An aspartate flanked by two isoleucines marked the site examined here, in a loop where acidic and hydrophobic side chains alternate. The target was a subtilisin inhibitor domain-containing protein from Streptosporangium saharense, and the binder was a 125-residue nanobody. Structures and outcomes alike were computed rather than measured, with each effect judged by comparing predicted interfaces.

The target sequence was: MRTVKIVATVLTLTAATMPSPLSGAVSESAVTLSLSVGDSPARSVLLRCDRDDSRPSFATACGMLGRFGGDLTRMTYDIDMICDEERVPHTVSASGTWEGRAVRFEHTYDNRCELTALTGPVFSF

The starting binder was: QVQLQESGGGLVQAGGSLRLSCAASGRTSSILAMGWYRQAPGKEREFVATIGLSGRTKYADSVKGRFTISRDNAKNTVYLQMNSLKPEDTAVYYCAAKTLEDDLSTNSFLRITYWGQGTQVTVSS

Numbering ran sequentially along each chain, without an antibody scheme, and every mutation was in the binder. At the start, its CDR1 and CDR2 loops met that aspartate, the target's Asp80, and the neighbouring Ile79 and Ile82. CDR3 reached the target's helices around Thr73 and Glu114.

The first trial evaluated glutamine in place of Lys98 and lysine in place of Arg111. Both original CDR3 residues formed salt bridges with the target's Glu114, and the arginine also hydrogen-bonded to its Met81 backbone. This binder was predicted to bind far more weakly than the start. It could not be placed reliably, perhaps because the pairing with Glu114 was disturbed, though neither mutation could be blamed alone.

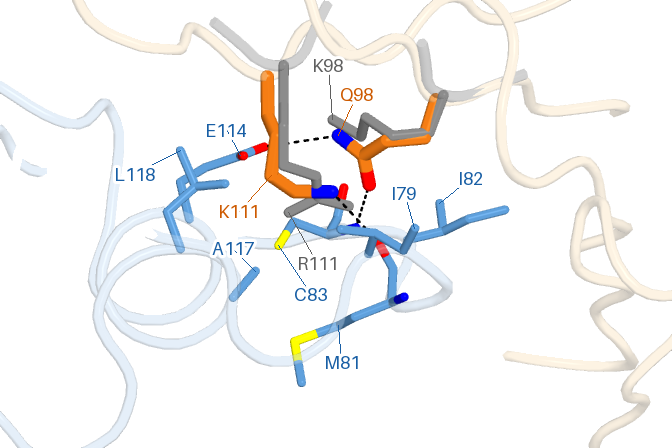
Glutamine in place of Lys98 and lysine in place of Arg111, with old side chains gray, new ones orange and target residues, including Met81 and Glu114, blue. Dashes in these pictures mark polar contacts in a single prediction; the description keeps to bonds found in a majority of the models.

The second trial logged serine in place of Gly52, a CDR2 residue that only grazed the target's Asp80. Predicted affinity improved, and the variant became the running best. The serine hydrogen-bonded to Asp80 and rested against the target's Ile82, suggesting that a small hydroxyl side chain filled unused space beside the carboxylate.

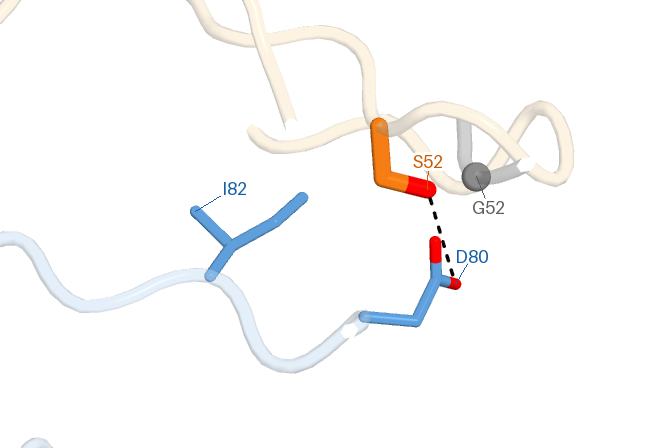
Serine in place of Gly52, beside the target's Asp80 and Ile82.

Glutamine in place of Ser52 then exchanged that partner of the target's Asp80 and Ile82 for a longer polar residue. The mutation greatly weakened the modelled interaction, and no dependable pose emerged. The space probably accommodated serine but little more.

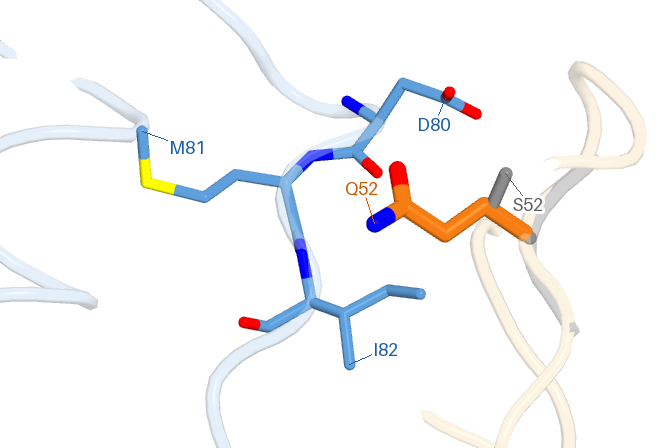
Glutamine in place of Ser52, overlaid on the earlier pose, with the target's Asp80, Met81 and Ile82.

The fourth trial combined phenylalanine in place of Leu32, which lay against the target's Ile79, with glutamine in place of Asp103, which hydrogen-bonded to its His107. This variant was a far weaker predicted binder than the running best. The ring kept CDR1 on Ile79, but the glutamine scarcely reached His107, and the binder's Lys98 lost its salt bridge. Either the added bulk or the lost polar bonds could have been responsible.

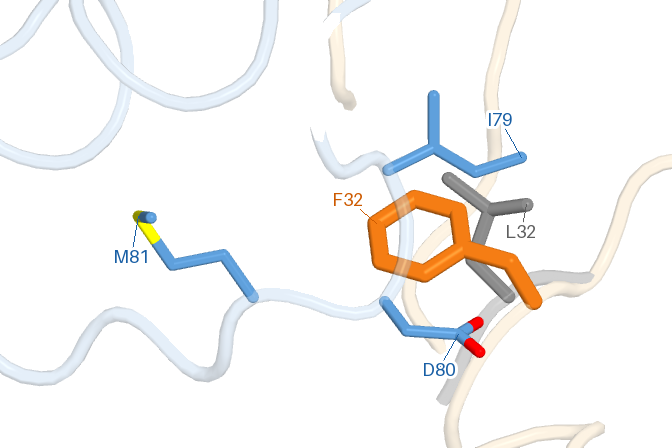
Phenylalanine in place of Leu32, near the target's Ile79, Asp80 and Met81.

Next came tyrosine in place of Phe109, a CDR3 residue that paired backbone to backbone with the target's Thr73 and lay across its Arg74, Thr76 and Leu118. The mutation made the nanobody bind better in the prediction and was carried forward. Tyrosine kept the same contacts, so these did not explain the gain, although a hydroxyl may have suited this partly polar surface.

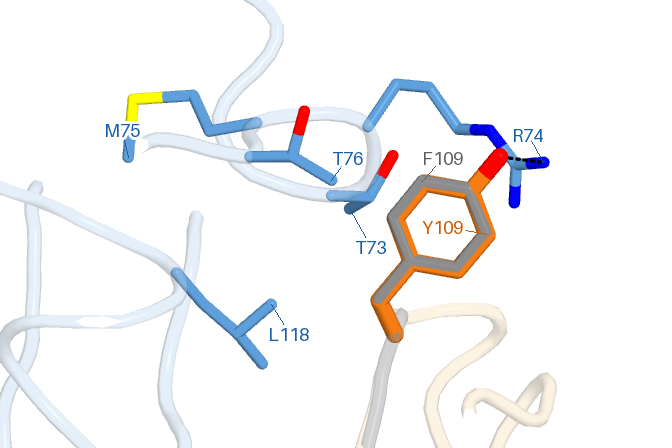
Tyrosine in place of Phe109, among the target's Thr73, Arg74, Thr76 and Leu118.

The sixth trial introduced tyrosine in place of Ser54 and histidine in place of Lys98. The serine had bonded to the target's Asp80 through both backbone and side chain, while the lysine paired with its Glu114. The binder was now expected to bind far less readily. No convincing complex formed, possibly through crowding at Asp80 or because a mostly neutral histidine could not replace the charge.

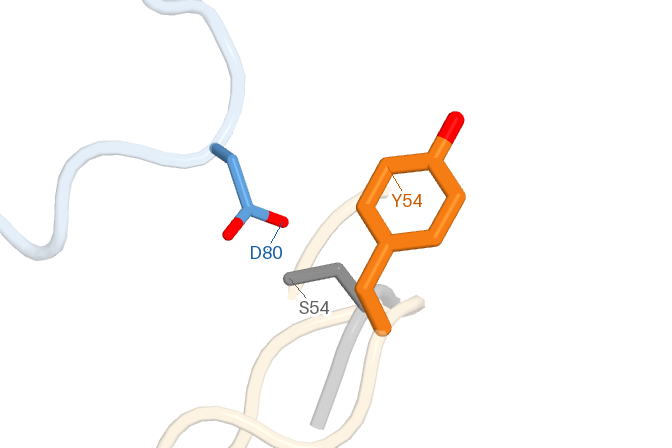
Tyrosine in place of Ser54, overlaid on the earlier pose beside the target's Asp80.

The seventh trial evaluated tryptophan in place of Leu32 and histidine in place of Ser54, replacing partners of the target's Ile79 and Asp80, respectively. This binder was predicted to bind more weakly than the running best. Tryptophan touched Ile79 and bonded to Asp80, but histidine found no stable partner, the pose shifted, and the binder's Ser52 lost its hydrogen bond. The new bond apparently did not compensate for those of the serines.

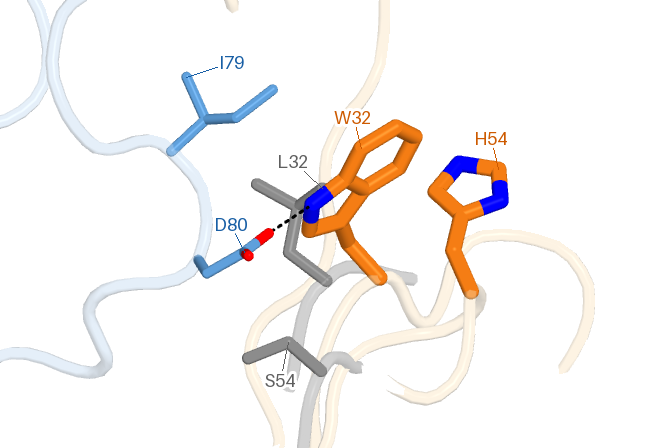
Tryptophan in place of Leu32 and histidine in place of Ser54, with the target's Ile79 and Asp80.

The eighth trial logged tyrosine in place of Lys58, a CDR2 residue that leaned on the target's Ile82 and formed a salt bridge with its Asp84. Computed affinity worsened. Tyrosine retained the Ile82 contact but not the bridge, and the binder's Ser52 again released the target's Asp80. The positive charge may have helped align CDR2 with the acidic loop.

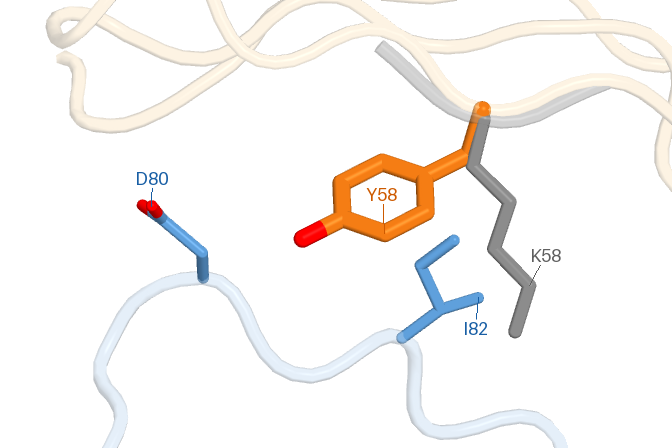
Tyrosine in place of Lys58, with the old binder overlaid on the new pose, near the target's Asp80 and Ile82.

Isoleucine in place of Leu32, at the target's Ile79, was then paired with histidine in place of Tyr109, which covered its Arg74, Thr76 and Leu118. Together they greatly weakened the predicted interaction. Isoleucine still reached Ile79, whereas histidine lost both Arg74 and the backbone bond to the target's Thr73, and the pose moved. The smaller ring was a plausible cause, but branching at position 32 could also have contributed.

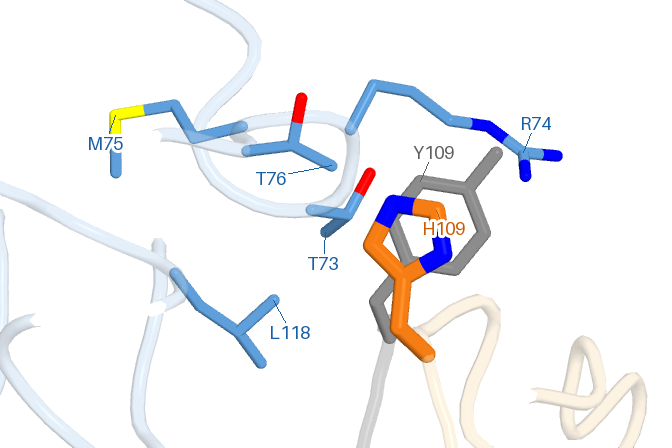
Histidine in place of Tyr109, with the target's Thr73, Arg74, Thr76 and Leu118.

The tenth trial put phenylalanine in place of Lys58, the partner of the target's Ile82 and Asp84. This variant was a weaker binder than the running best in the prediction. The ring merely brushed the target's Asp80, to which the binder's Ser52 and the backbone of Ser54 no longer bonded. As with tyrosine, removing the charge seemed to unsettle neighbouring contacts.

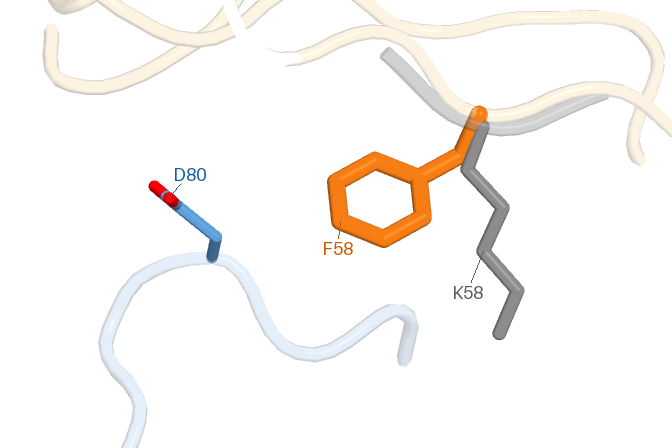
Phenylalanine in place of Lys58, with the old binder overlaid on the new pose, near the target's Asp80.

Serine in place of Asn107 altered a CDR3 residue in only glancing contact with the target's Thr73 and Arg74. The mutation made the modelled binding worse. Although the serine's backbone bonded to Arg74, the binder's Asp103 and Thr106 lost their hydrogen bonds to the target's His107. The cost therefore probably arose indirectly, through the shape of the loop.

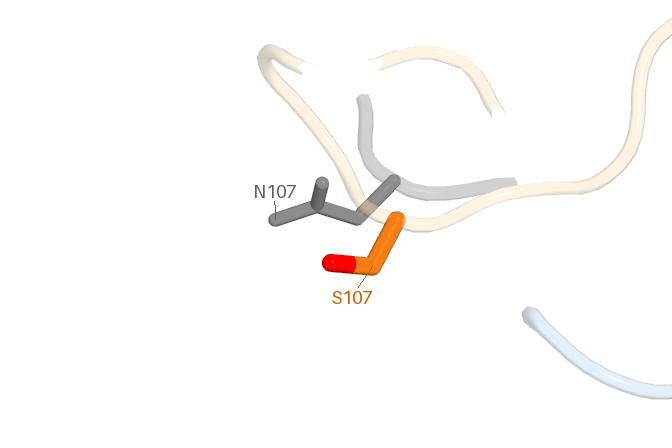
Serine in place of Asn107, with no target residue near enough to be drawn.

The twelfth trial introduced aspartate in place of Tyr109, whose ring lay on the target's Arg74, Thr76 and Leu118. The binder was now predicted to bind far less readily, and its position was unresolved. An acid might seem a natural partner for Arg74, but it presumably could not replace the broad packing of a ring.

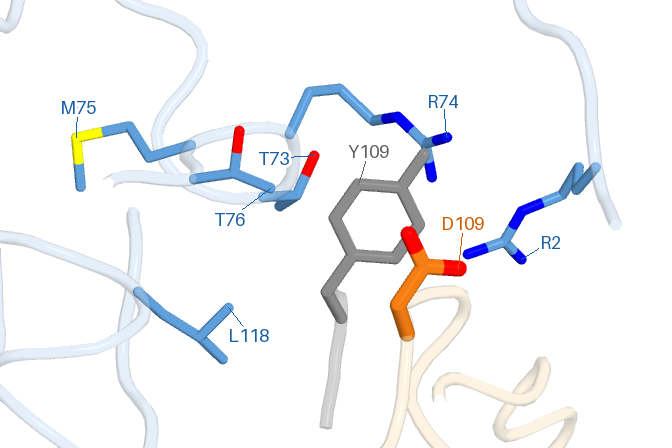
Aspartate in place of Tyr109, with target residues including Arg74, Thr76 and Leu118.

Lysine in place of Arg111 was next evaluated alone. The arginine bonded to the target's backbone at Ile79 and Met81, paired with its Glu114, and rested on its Ala117 and Leu118. This binder was computed to bind far more weakly than the running best, with no trustworthy pose. Charge alone appeared insufficient, probably because the flat guanidinium group could span several hydrogen-bond acceptors in a way that lysine's amine could not.

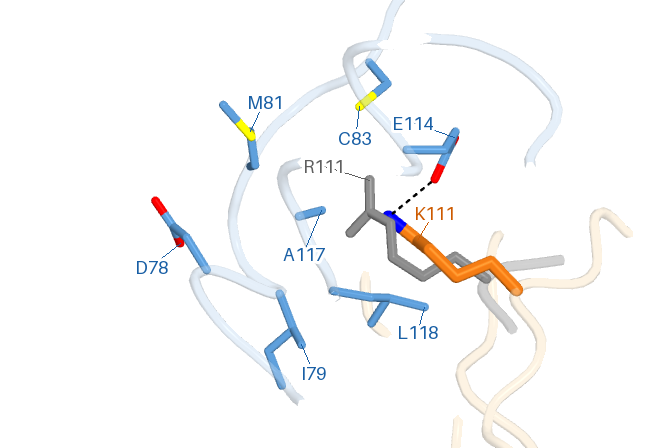
Lysine in place of Arg111, among the target's Ile79, Met81, Glu114, Ala117 and Leu118.

The fourteenth trial logged alanine in place of Thr106, which hydrogen-bonded to the target's His107, and glutamate in place of Tyr109, which spanned its Arg74, Thr76 and Leu118. Predicted affinity worsened sharply, and the complex could not be modelled with confidence. This resembled the result for aspartate at position 109, although losing the threonine hydroxyl may also have mattered.

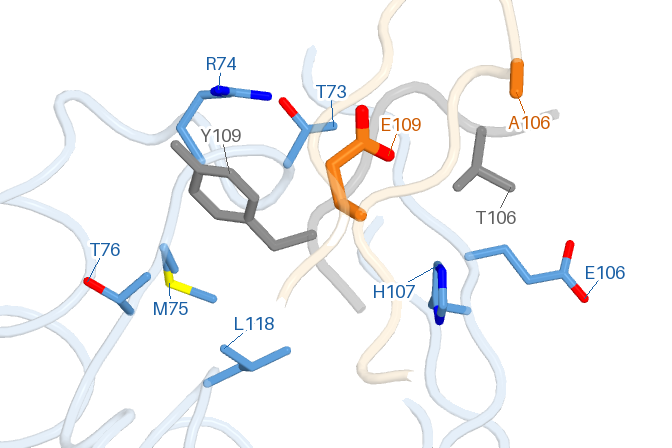
Alanine in place of Thr106 and glutamate in place of Tyr109, overlaid on the earlier pose, near the target's Arg74, His107 and Leu118.

Aspartate in place of Leu32 changed the CDR1 residue resting on the target's Ile79. It greatly weakened the computed interaction. The aspartate still touched Ile79, but the binder's Ser54 lost its bonds to the target's Asp80. A carboxylate was probably ill suited to a hydrophobic partner lying between the target's Asp78 and Asp80.

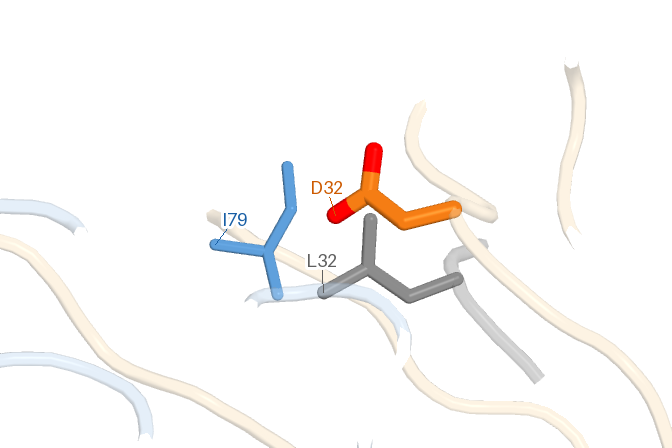
Aspartate in place of Leu32, beside the target's Ile79.

The sixteenth trial combined proline in place of Ala33, a CDR1 residue by then without a stable contact, with alanine in place of Ser108, which touched the target's Thr73. This variant was a stronger predicted binder than the running best, and both mutations were kept. Proline settled against the target's Asp80, which gained hydrogen bonds from the binder's Leu53 and Arg56, while alanine added contacts with the target's Phe105 and His107. A stiffer CDR1 or better nonpolar packing in CDR3 could each have helped.

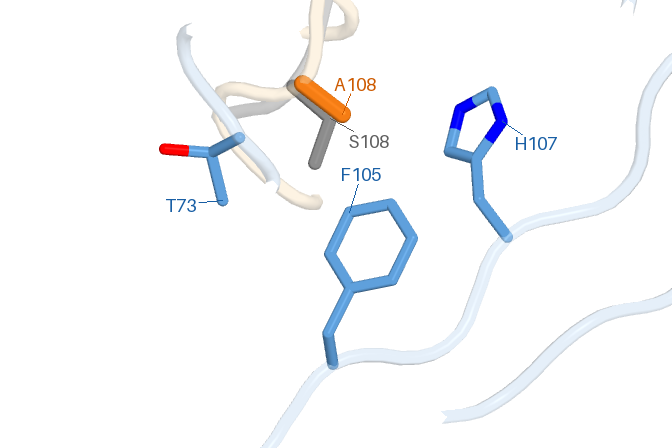
Alanine in place of Ser108, with the target's Thr73, Phe105 and His107.

Arginine in place of Asn107 followed, at a position whose backbone now bonded to the target's Arg74. The mutation left predicted binding about the same and was not retained. The backbone bond persisted, consistent with a contact that needed no particular side chain, although the earlier serine variant indicated that the position was not wholly free.

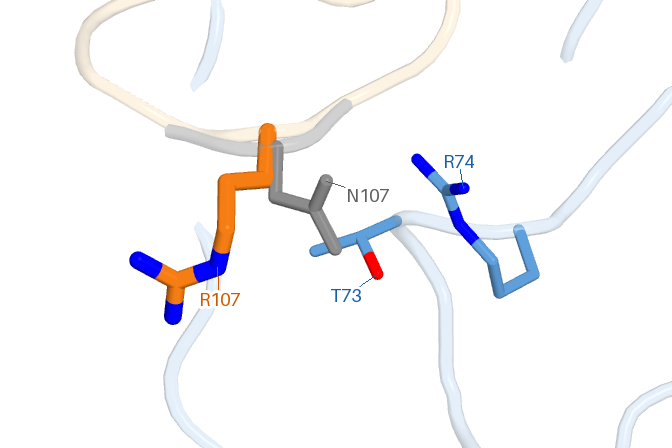
Arginine in place of Asn107, near the target's Thr73 and Arg74.

The eighteenth trial introduced threonine in place of Leu110, a CDR3 residue lying against the target's His107. The binder was now expected to bind more readily, and the mutation was kept. Threonine hydrogen-bonded to His107, while the binder's Asp103 gave up its own bond and simply rested on that ring. The hydroxyl may have been the better placed partner for the imidazole.

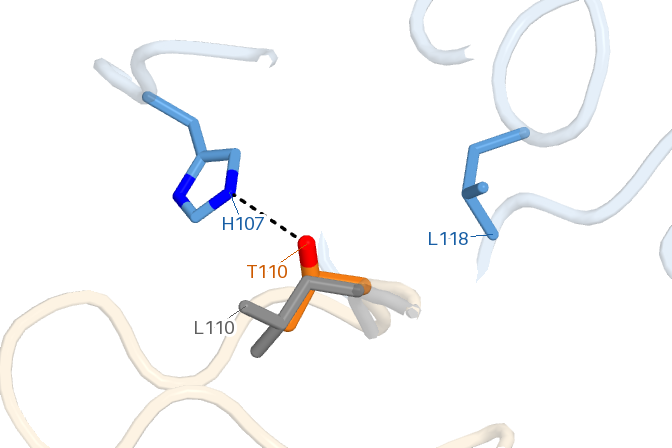
Threonine in place of Leu110, with the target's His107 and Leu118.

This last variant was the best overall and ranked far above the start in predicted binding. It carried Pro33, Ser52, Ala108, Tyr109 and Thr110, and its interface was modelled with confidence.

Its sequence was: QVQLQESGGGLVQAGGSLRLSCAASGRTSSILPMGWYRQAPGKEREFVATISLSGRTKYADSVKGRFTISRDNAKNTVYLQMNSLKPEDTAVYYCAAKTLEDDLSTNAYTRITYWGQGTQVTVSS

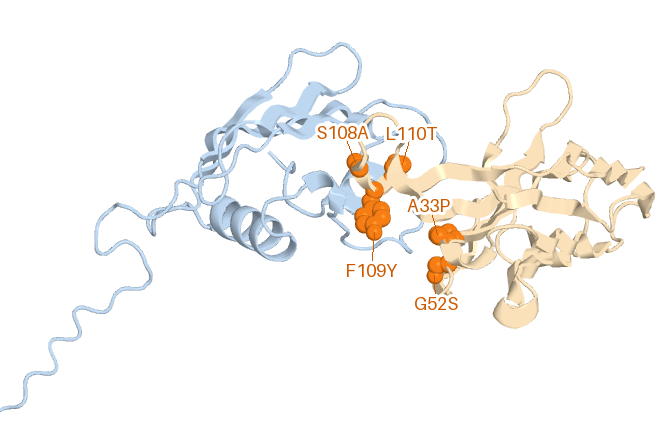
The whole final complex, with the target pale blue, the binder pale orange and side chains that differ from the start as orange spheres.

Taken together, the predictions favoured a binder that surrounded the target's Asp80 with small hydrogen-bond donors at positions 52 and 54, supported by arginine at 56. Leucine at 32 suited the target's Ile79, and lysine at 58 outranked aromatic rings, even though its salt bridge was absent from the final model. In CDR3, they favoured arginine at 111 to link the target's loop backbone with Glu114, alongside lysine at 98, and a six-membered aromatic ring at 109, preferably tyrosine. Threonine at 110 suited the target's His107, while proline at 33 and alanine at 108 were supported only as a pair. The predictions argued against acids at 32 or 109, glutamine at 52, serine at 107 and even the conservative lysine at 111. Bulky residues at 32 or 54 also fared poorly, although they were tried only in combination with other mutations.